# Substitutions in a minibinder against a Eubacteriales metallophosphoesterase

The target is a metallophosphoesterase family protein from Eubacteriales, possibly a single domain of it. Its site offers hydrophobic strands for backbone pairing, flanked by a helix and charged residues.

Target sequence: MKIGIISDTHNLLREEVIHNLKGCDLIIHAGDICNNDILERLKNIAKTVAVKGNNDKGDLEAILKEDEIIEIEGKRIYIVHERNNISINLEEVDIVIYGHSHKYNLE

Starting 67-residue minibinder: MKEKKLNVQPVEIDGNKIILKGENEEIKAEKLSDDTLEVTLPDGLKLLLIKSNFPVVVKKILIYLEQ

Structure prediction before any mutation:
Amino acid sequence: MKIGIISDTHNLLREEVIHNLKGCDLIIHAGDICNNDILERLKNIAKTVAVKGNNDKGDLEAILKEDEIIEIEGKRIYIVHERNNISINLEEVDIVIYGHSHKYNLE
Amino acid sequence: MKEKKLNVQPVEIDGNKIILKGENEEIKAEKLSDDTLEVTLPDGLKLLLIKSNFPVVVKKILIYLEQ
């Protein structure tokens, strides 16, 4: 199983990125999609899980959650755009994915 | 903000192949391009990190593609 992990696409999804994602069984977008067309494009490539980033407004803001927990092949994966918005006990998950380029890391 | 509490992450780099060593685990990664890192977990699960300065934490090992 291959999971594609991307963040901060803003308003651009390059062809190189699309090519790399085509081999994935799941796509995780850690926020700042900024364009519903990009989200729909990702969904056409593979099953997509996305969370709300700081710049996701309008229709995206209405449909995206602040965070998500998924289970894949017995692994619990937690996705959130910013480290500061973590709302769960990290000891309960196997993988943590967060976007945004702040250099703040917690265990 | 909380303090950083990550384990030491020894890294072996041999060309485009990277081995991340935790306490009892090896995680293999391969740099596929300047923008793309493929991480293979011990059970065969693959994480394709694309154009990301964004950390991914696996079993207290911090993984990201520095730009």

All structures and effects on binding are computed rather than measured. Residues belong to the binder unless labelled as the target's.

Initially, Lys46, Leu48 and Ile50 pair with the target's first strand, while Val57 and Lys59 hydrogen-bond to the backbone of target Val96 and Asp94. Each variant is built on and compared with the current lead, the best design so far.

## 1. Positions 3, 45, 48 and 58

Combining Glu3 to Leu, Leu45 to Ile, Leu48 to Asn and Val58 to Tyr is predicted to be strongly deleterious. No reliable complex emerges, so the new contacts are unknown. Leu48 originally lies against target Lys2 and Asn20, and polar Asn, a poor strand former, may undermine the pairing there. The starting design stays.

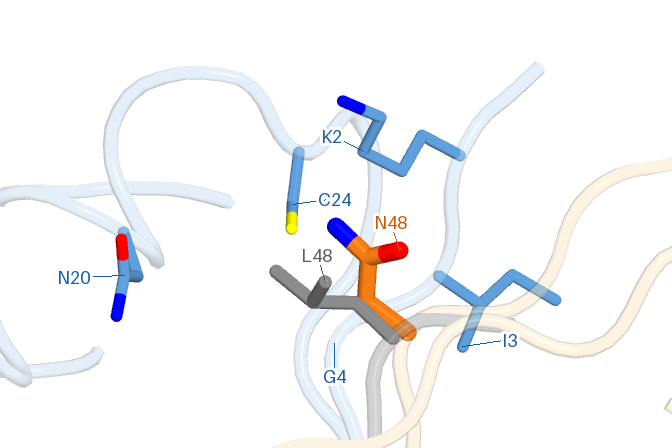
Leu48 to Asn, overlaid on the earlier pose near target Lys2, Ile3 and Asn20, with the old side chain gray, the new orange and target residues blue. These views use one predicted model apiece and draw its polar contacts as dashes; some don't hold up in repeat predictions, and the text doesn't count them.

## 2. Positions 45, 51, 55 and 62

With Leu45 to Met, Lys51 to Gly, Pro55 to Val and Leu62 to Lys, the variant is predicted to bind more tightly and becomes the current lead. Val55 supplies the amide hydrogen that proline lacks and bonds to the backbone of target Tyr98, while Asn53 gains a backbone bond to target His100. Gly51 removes a positive charge beside target Arg14. These gains may outweigh Met45 losing contact with target Ile3 and Lys62 sitting near like-charged target Arg83.

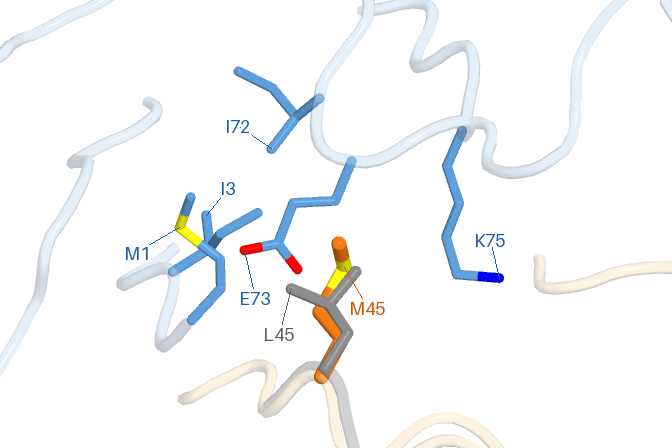
Leu45 to Met beside target Met1, Ile3 and Lys75.

## 3. Positions 38, 55, 62 and 67

Glu38 to Leu, Val55 to Thr, Lys62 to Ile and Gln67 to Lys are together predicted to be neutral and are not kept. Thr55 preserves the backbone bond to target Tyr98. Losing Glu38's salt bridge to target Lys2 may offset the relief of repulsion between Lys62 and target Arg83.

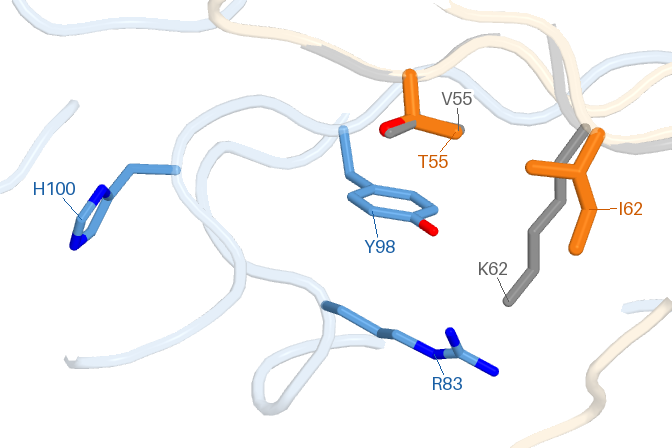
Val55 to Thr and Lys62 to Ile with target Arg83, Tyr98 and His100.

## 4. Positions 38, 55, 58 and 59

For Glu38 to Arg, Val55 to Ile, Val58 to His and Lys59 to Tyr, the predicted effect is negative. Salt bridges to target Lys2 and Asp94 disappear, and the strand slips: Val56 and His58 now pair with target Tyr98 and Val96, replacing residues 55 and 57. Either change could explain why the current lead holds.

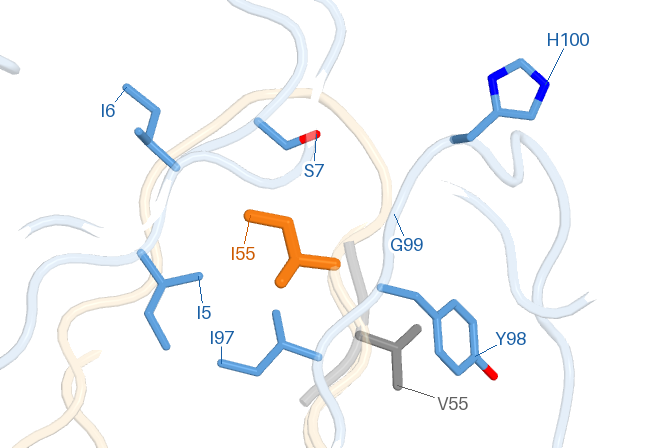
Val55 to Ile among target Ile5, Ile6, Ser7 and Tyr98.

## 5. Positions 6, 8 and 12

The set Leu6 to Ala, Val8 to Gly and Glu12 to Pro is predicted to be neutral and is dropped. These first-strand positions make no lasting target contact before or after.

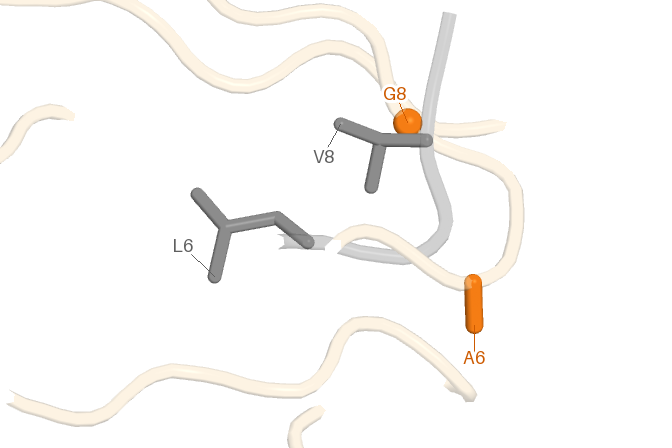
Leu6 to Ala and Val8 to Gly, with the old binder overlaid on the new pose.

## 6. Positions 36 and 53

Pairing Thr36 to Pro with Asn53 to Gln is computed to be unfavorable. The longer Gln53 keeps the backbone bond to target His100 but no longer rests on target Asp8. Pro36 meets target Asn20 more fully, yet may strain its own strand. Neither is retained.

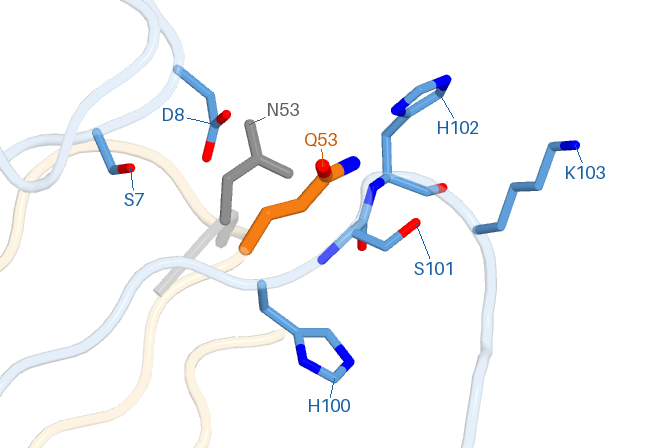
Asn53 to Gln near target Asp8 and His100.

## 7. Positions 11 and 13

Val11 to Ile with Ile13 to Lys leaves predicted binding about the same, and the current lead stands. Neither first-strand position consistently touches the target in either design.

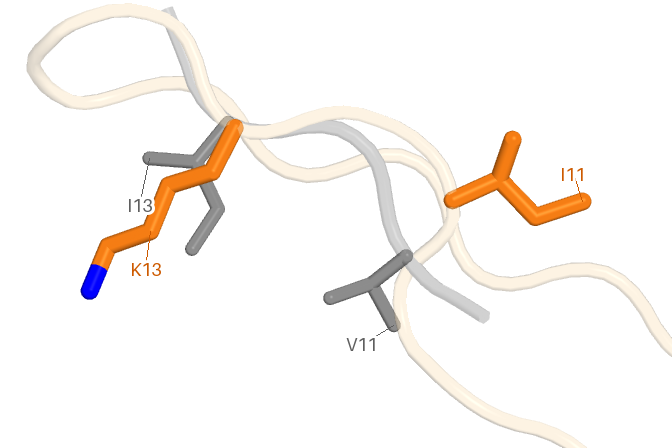
Val11 to Ile and Ile13 to Lys, with no target residue nearby.

## 8. Positions 44 and 57

Gly44 to Pro plus Val57 to Gln is predicted to be neutral and is not adopted. Residue 44 still only grazes target Met1. Gln57 retains the bond to target Val96, presumably because it requires only backbone atoms.

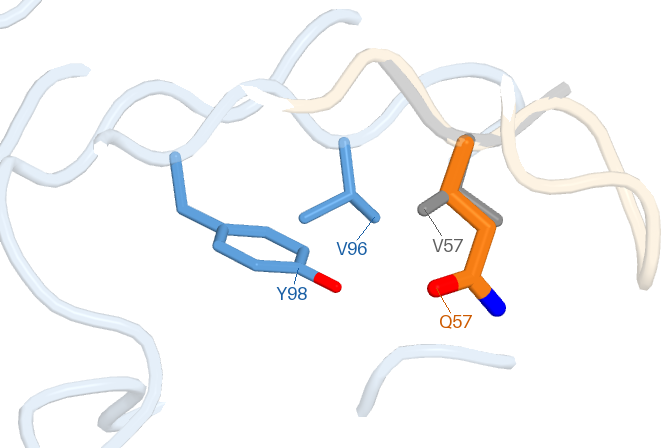
Val57 to Gln beside target Val96 and Tyr98.

## 9. Positions 1, 63 and 67

Met1 to Gln, Ile63 to Phe and Gln67 to Asn are jointly predicted to be beneficial and are carried forward. None of the new side chains steadily engages the target, so their contacts do not explain the gain. Elsewhere, Met45, Leu47 and Ile50 pick up packing against target Ile72, Ile95 and Asn20, respectively.

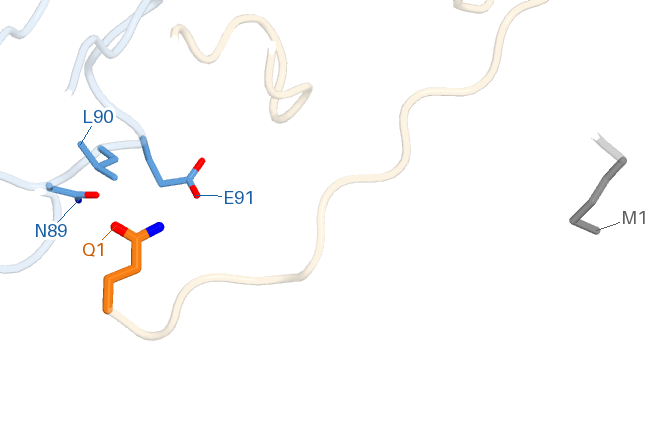
Met1 to Gln near target Asn89, Leu90 and Glu91, with the old binder overlaid on the new pose.

## 10. Positions 43, 50, 65 and 67

A variant carrying Asp43 to Trp, Ile50 to Val, Leu65 to Trp and Asn67 to His is predicted to bind more weakly and is discarded. In a shifted pose, Trp43 trades the salt bridge to target Lys75 for packing, and the shorter Val50 no longer reaches target Asn20 or Leu21. Both losses plausibly contribute, while residues 65 and 67 remain outside the interface.

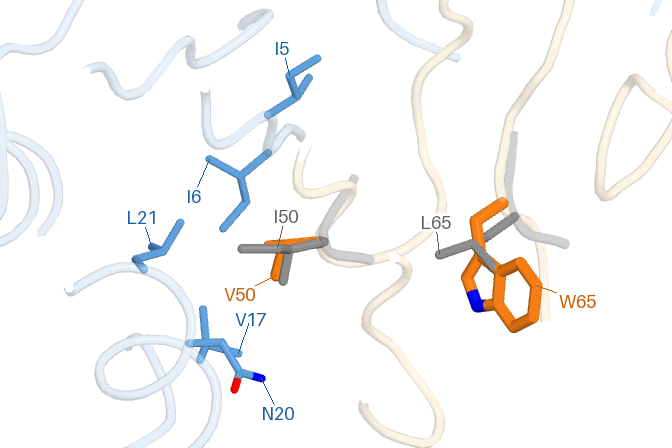
Ile50 to Val and Leu65 to Trp with target Ile6, Val17, Asn20 and Leu21.

## 11. Positions 5, 21 and 61

The predicted effect of Lys5 to Phe, Lys21 to Val and Ile61 to His is negative, so the current lead remains. None holds a target contact before or after. The cause may be indirect: the binder shifts, gaining some packing but separating Leu41, Met45 and Leu47 from target Lys75, Ile72 and Ile95.

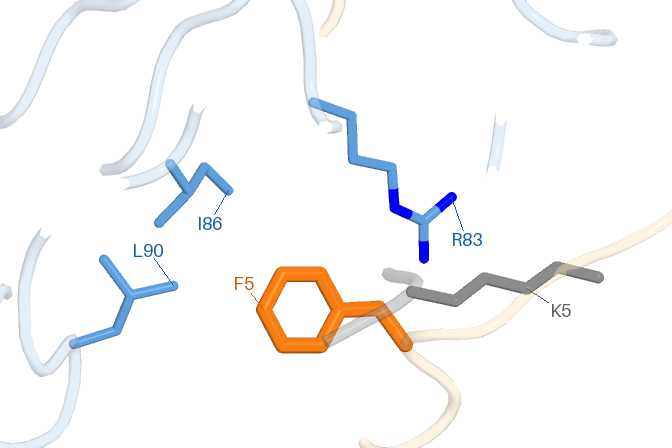
Lys5 to Phe near target Arg83, Ile86 and Leu90, with the old binder overlaid on the new pose.

## 12. Positions 50, 54 and 66

Together, Ile50 to Trp, Phe54 to Gln and Glu66 to Val are computed to be unfavorable and are set aside. Trp50 loses contact with target Leu21, suggesting a poor fit against the helix. Gln54 hydrogen-bonds to the backbone of target Ser7 but puts a polar group by hydrophobic target Ile5 and Ile6. Glu38's salt bridge to target Lys2 also breaks.

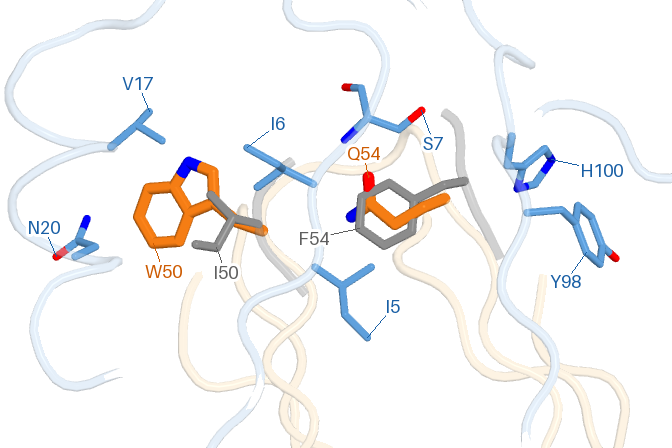
Ile50 to Trp and Phe54 to Gln among target Ile5, Ile6, Ser7 and Val17.

## 13. Positions 20 and 65

Leu20 to Pro with Leu65 to Ile has a positive predicted effect, making this variant the current lead. Neither position steadily contacts the target, but the pose shifts and Ile13 settles against target Leu90 and Glu91. This new patch may compensate for packing lost at Leu41, Met45 and Leu47, and for Asp14 approaching like-charged target Glu91. Proline could reshape the second strand, though its role is not isolated.

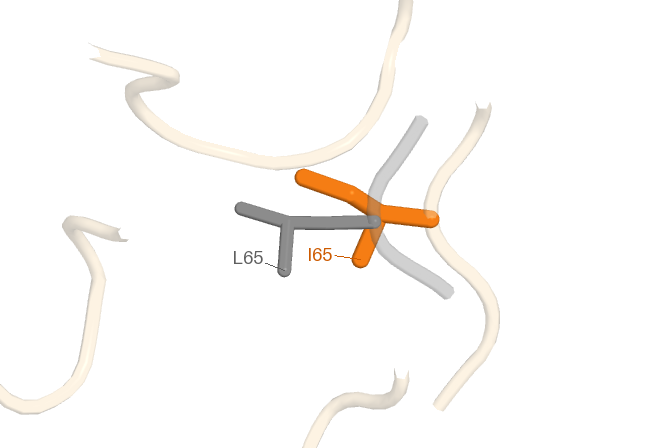
Leu65 to Ile, with no target residue nearby.

## 14. Positions 23 and 31

Glu23 to Asp alongside Lys31 to Ile is predicted to be deleterious and is not kept. Both lie outside the interface, yet Ile13 leaves target Leu90 and Glu91, and the earlier packing of Leu41, Met45 and Leu47 returns. The substitutions appear to undo the preceding rearrangement.

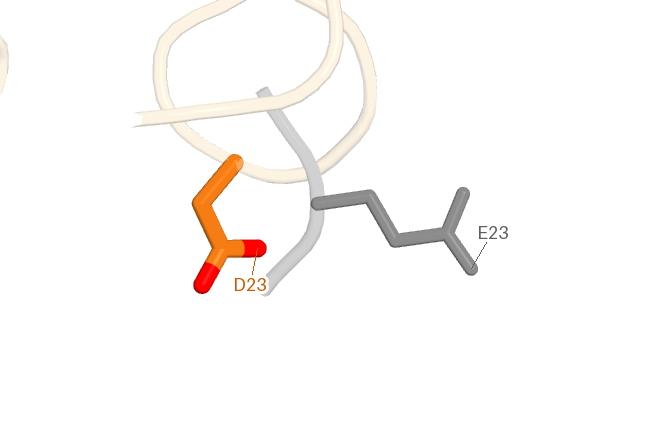
Glu23 to Asp, with the old binder overlaid on the new pose.

## 15. Positions 32, 46, 48 and 50

With Leu32 to Ile, Lys46 to Glu, Leu48 to Ile and Ile50 to Phe, the binder is predicted to bind more weakly, leaving the current lead in place. Backbone pairing survives, and Phe50 touches more of the target. However, Ile48 contacts target Lys2 instead of target Asn20 and Cys24, and Glu38 loses its salt bridge. Extra bulk at position 50 may come at its neighbors' expense.

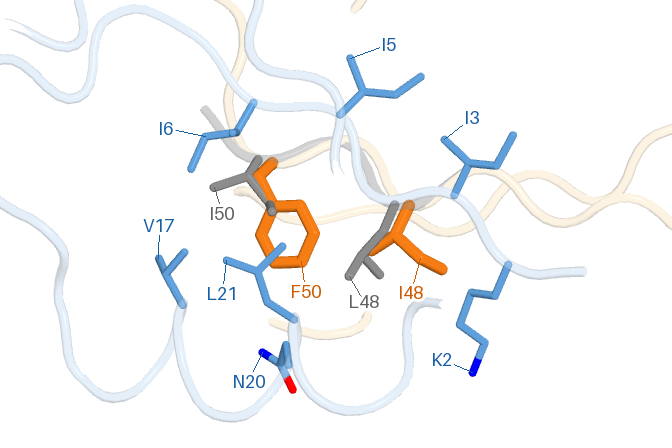
Ile50 to Phe and Leu48 to Ile with target Lys2, Ile6, Val17 and Asn20.

## 16. Positions 43, 45, 58 and 59

Asp43 to Tyr, Met45 to Ser, Val58 to Ala and Lys59 to Leu are computed to be highly unfavorable as a group and are rejected. Tyr43 forfeits the salt bridge to target Lys75. The small Ser45 and Ala58 give up nearly all packing at these positions, including against target Ile95, and Leu59 loses the backbone bond to target Asp94. Loosening both paired strands at once probably accounts for the large drop.

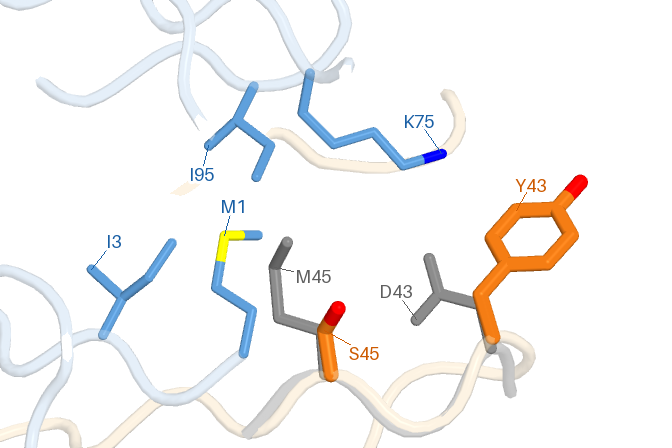
Met45 to Ser and Asp43 to Tyr beside target Met1, Ile3, Lys75 and Ile95.

## 17. Positions 8 and 23

For Val8 to Gly with Glu23 to Asp, the predicted effect is negative, and neither is adopted. Both positions lack steady target contacts, but Ile13 again leaves target Leu90 and Glu91. Asp23, shared with variant 14, is the likelier cause, since Gly8 was tolerated in variant 5, albeit on an earlier lead.

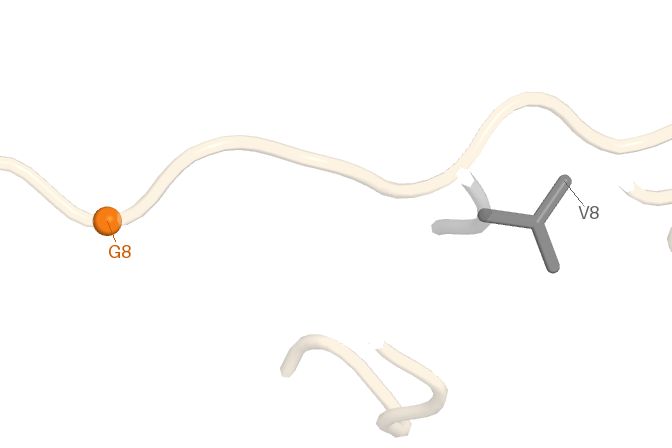
Val8 to Gly, with the old binder overlaid on the new pose.

## Final design and target preferences

Variant 13 is the best overall and is predicted to bind far more tightly than the start. It combines the substitutions of variants 2, 9 and 13.

Final sequence: QKEKKLNVQPVEIDGNKIIPKGENEEIKAEKLSDDTLEVTLPDGMKLLLIGSNFVVVVKKIKFYIEN

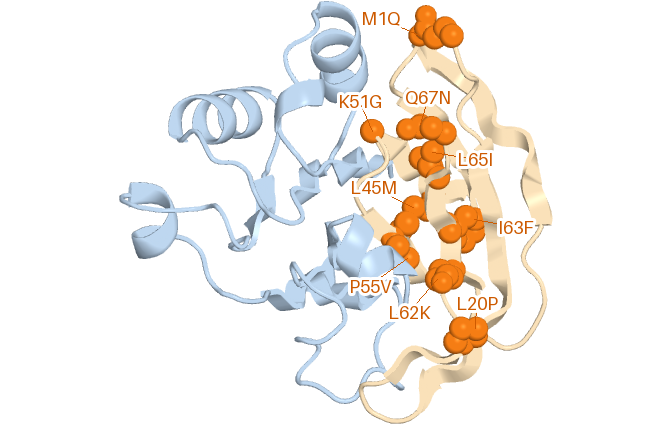
The final complex, with the target pale blue, the binder pale orange and side chains differing from the start as orange spheres.

The predictions favor two strands paired with the target: residues 46, 48 and 50 along target Met1, Ile3 and Ile5, and residues 53, 55, 57 and 59 along target His100, Tyr98, Val96 and Asp94. Because substitutions came in groups, individual preferences are inferred. Position 55 appears to need a backbone amide hydrogen, with Val or Thr fitting, and position 57 accepts Val or Gln. Hydrophobic Met45, Leu48, Ile50, Phe54, Val56 and Val58 supply the main packing, and Ile13 and Ile18 cover target Leu90. Acidic residues at 35, 38 and 43 complement target Arg14, Lys2 and Lys75.

The predictions disfavor variants that remove several salt bridges, shrink residues 45 and 58, resize Ile50, lengthen Asn53 or place Asp at position 23. They also lean against proline at 55 and a positive charge beside target Arg14.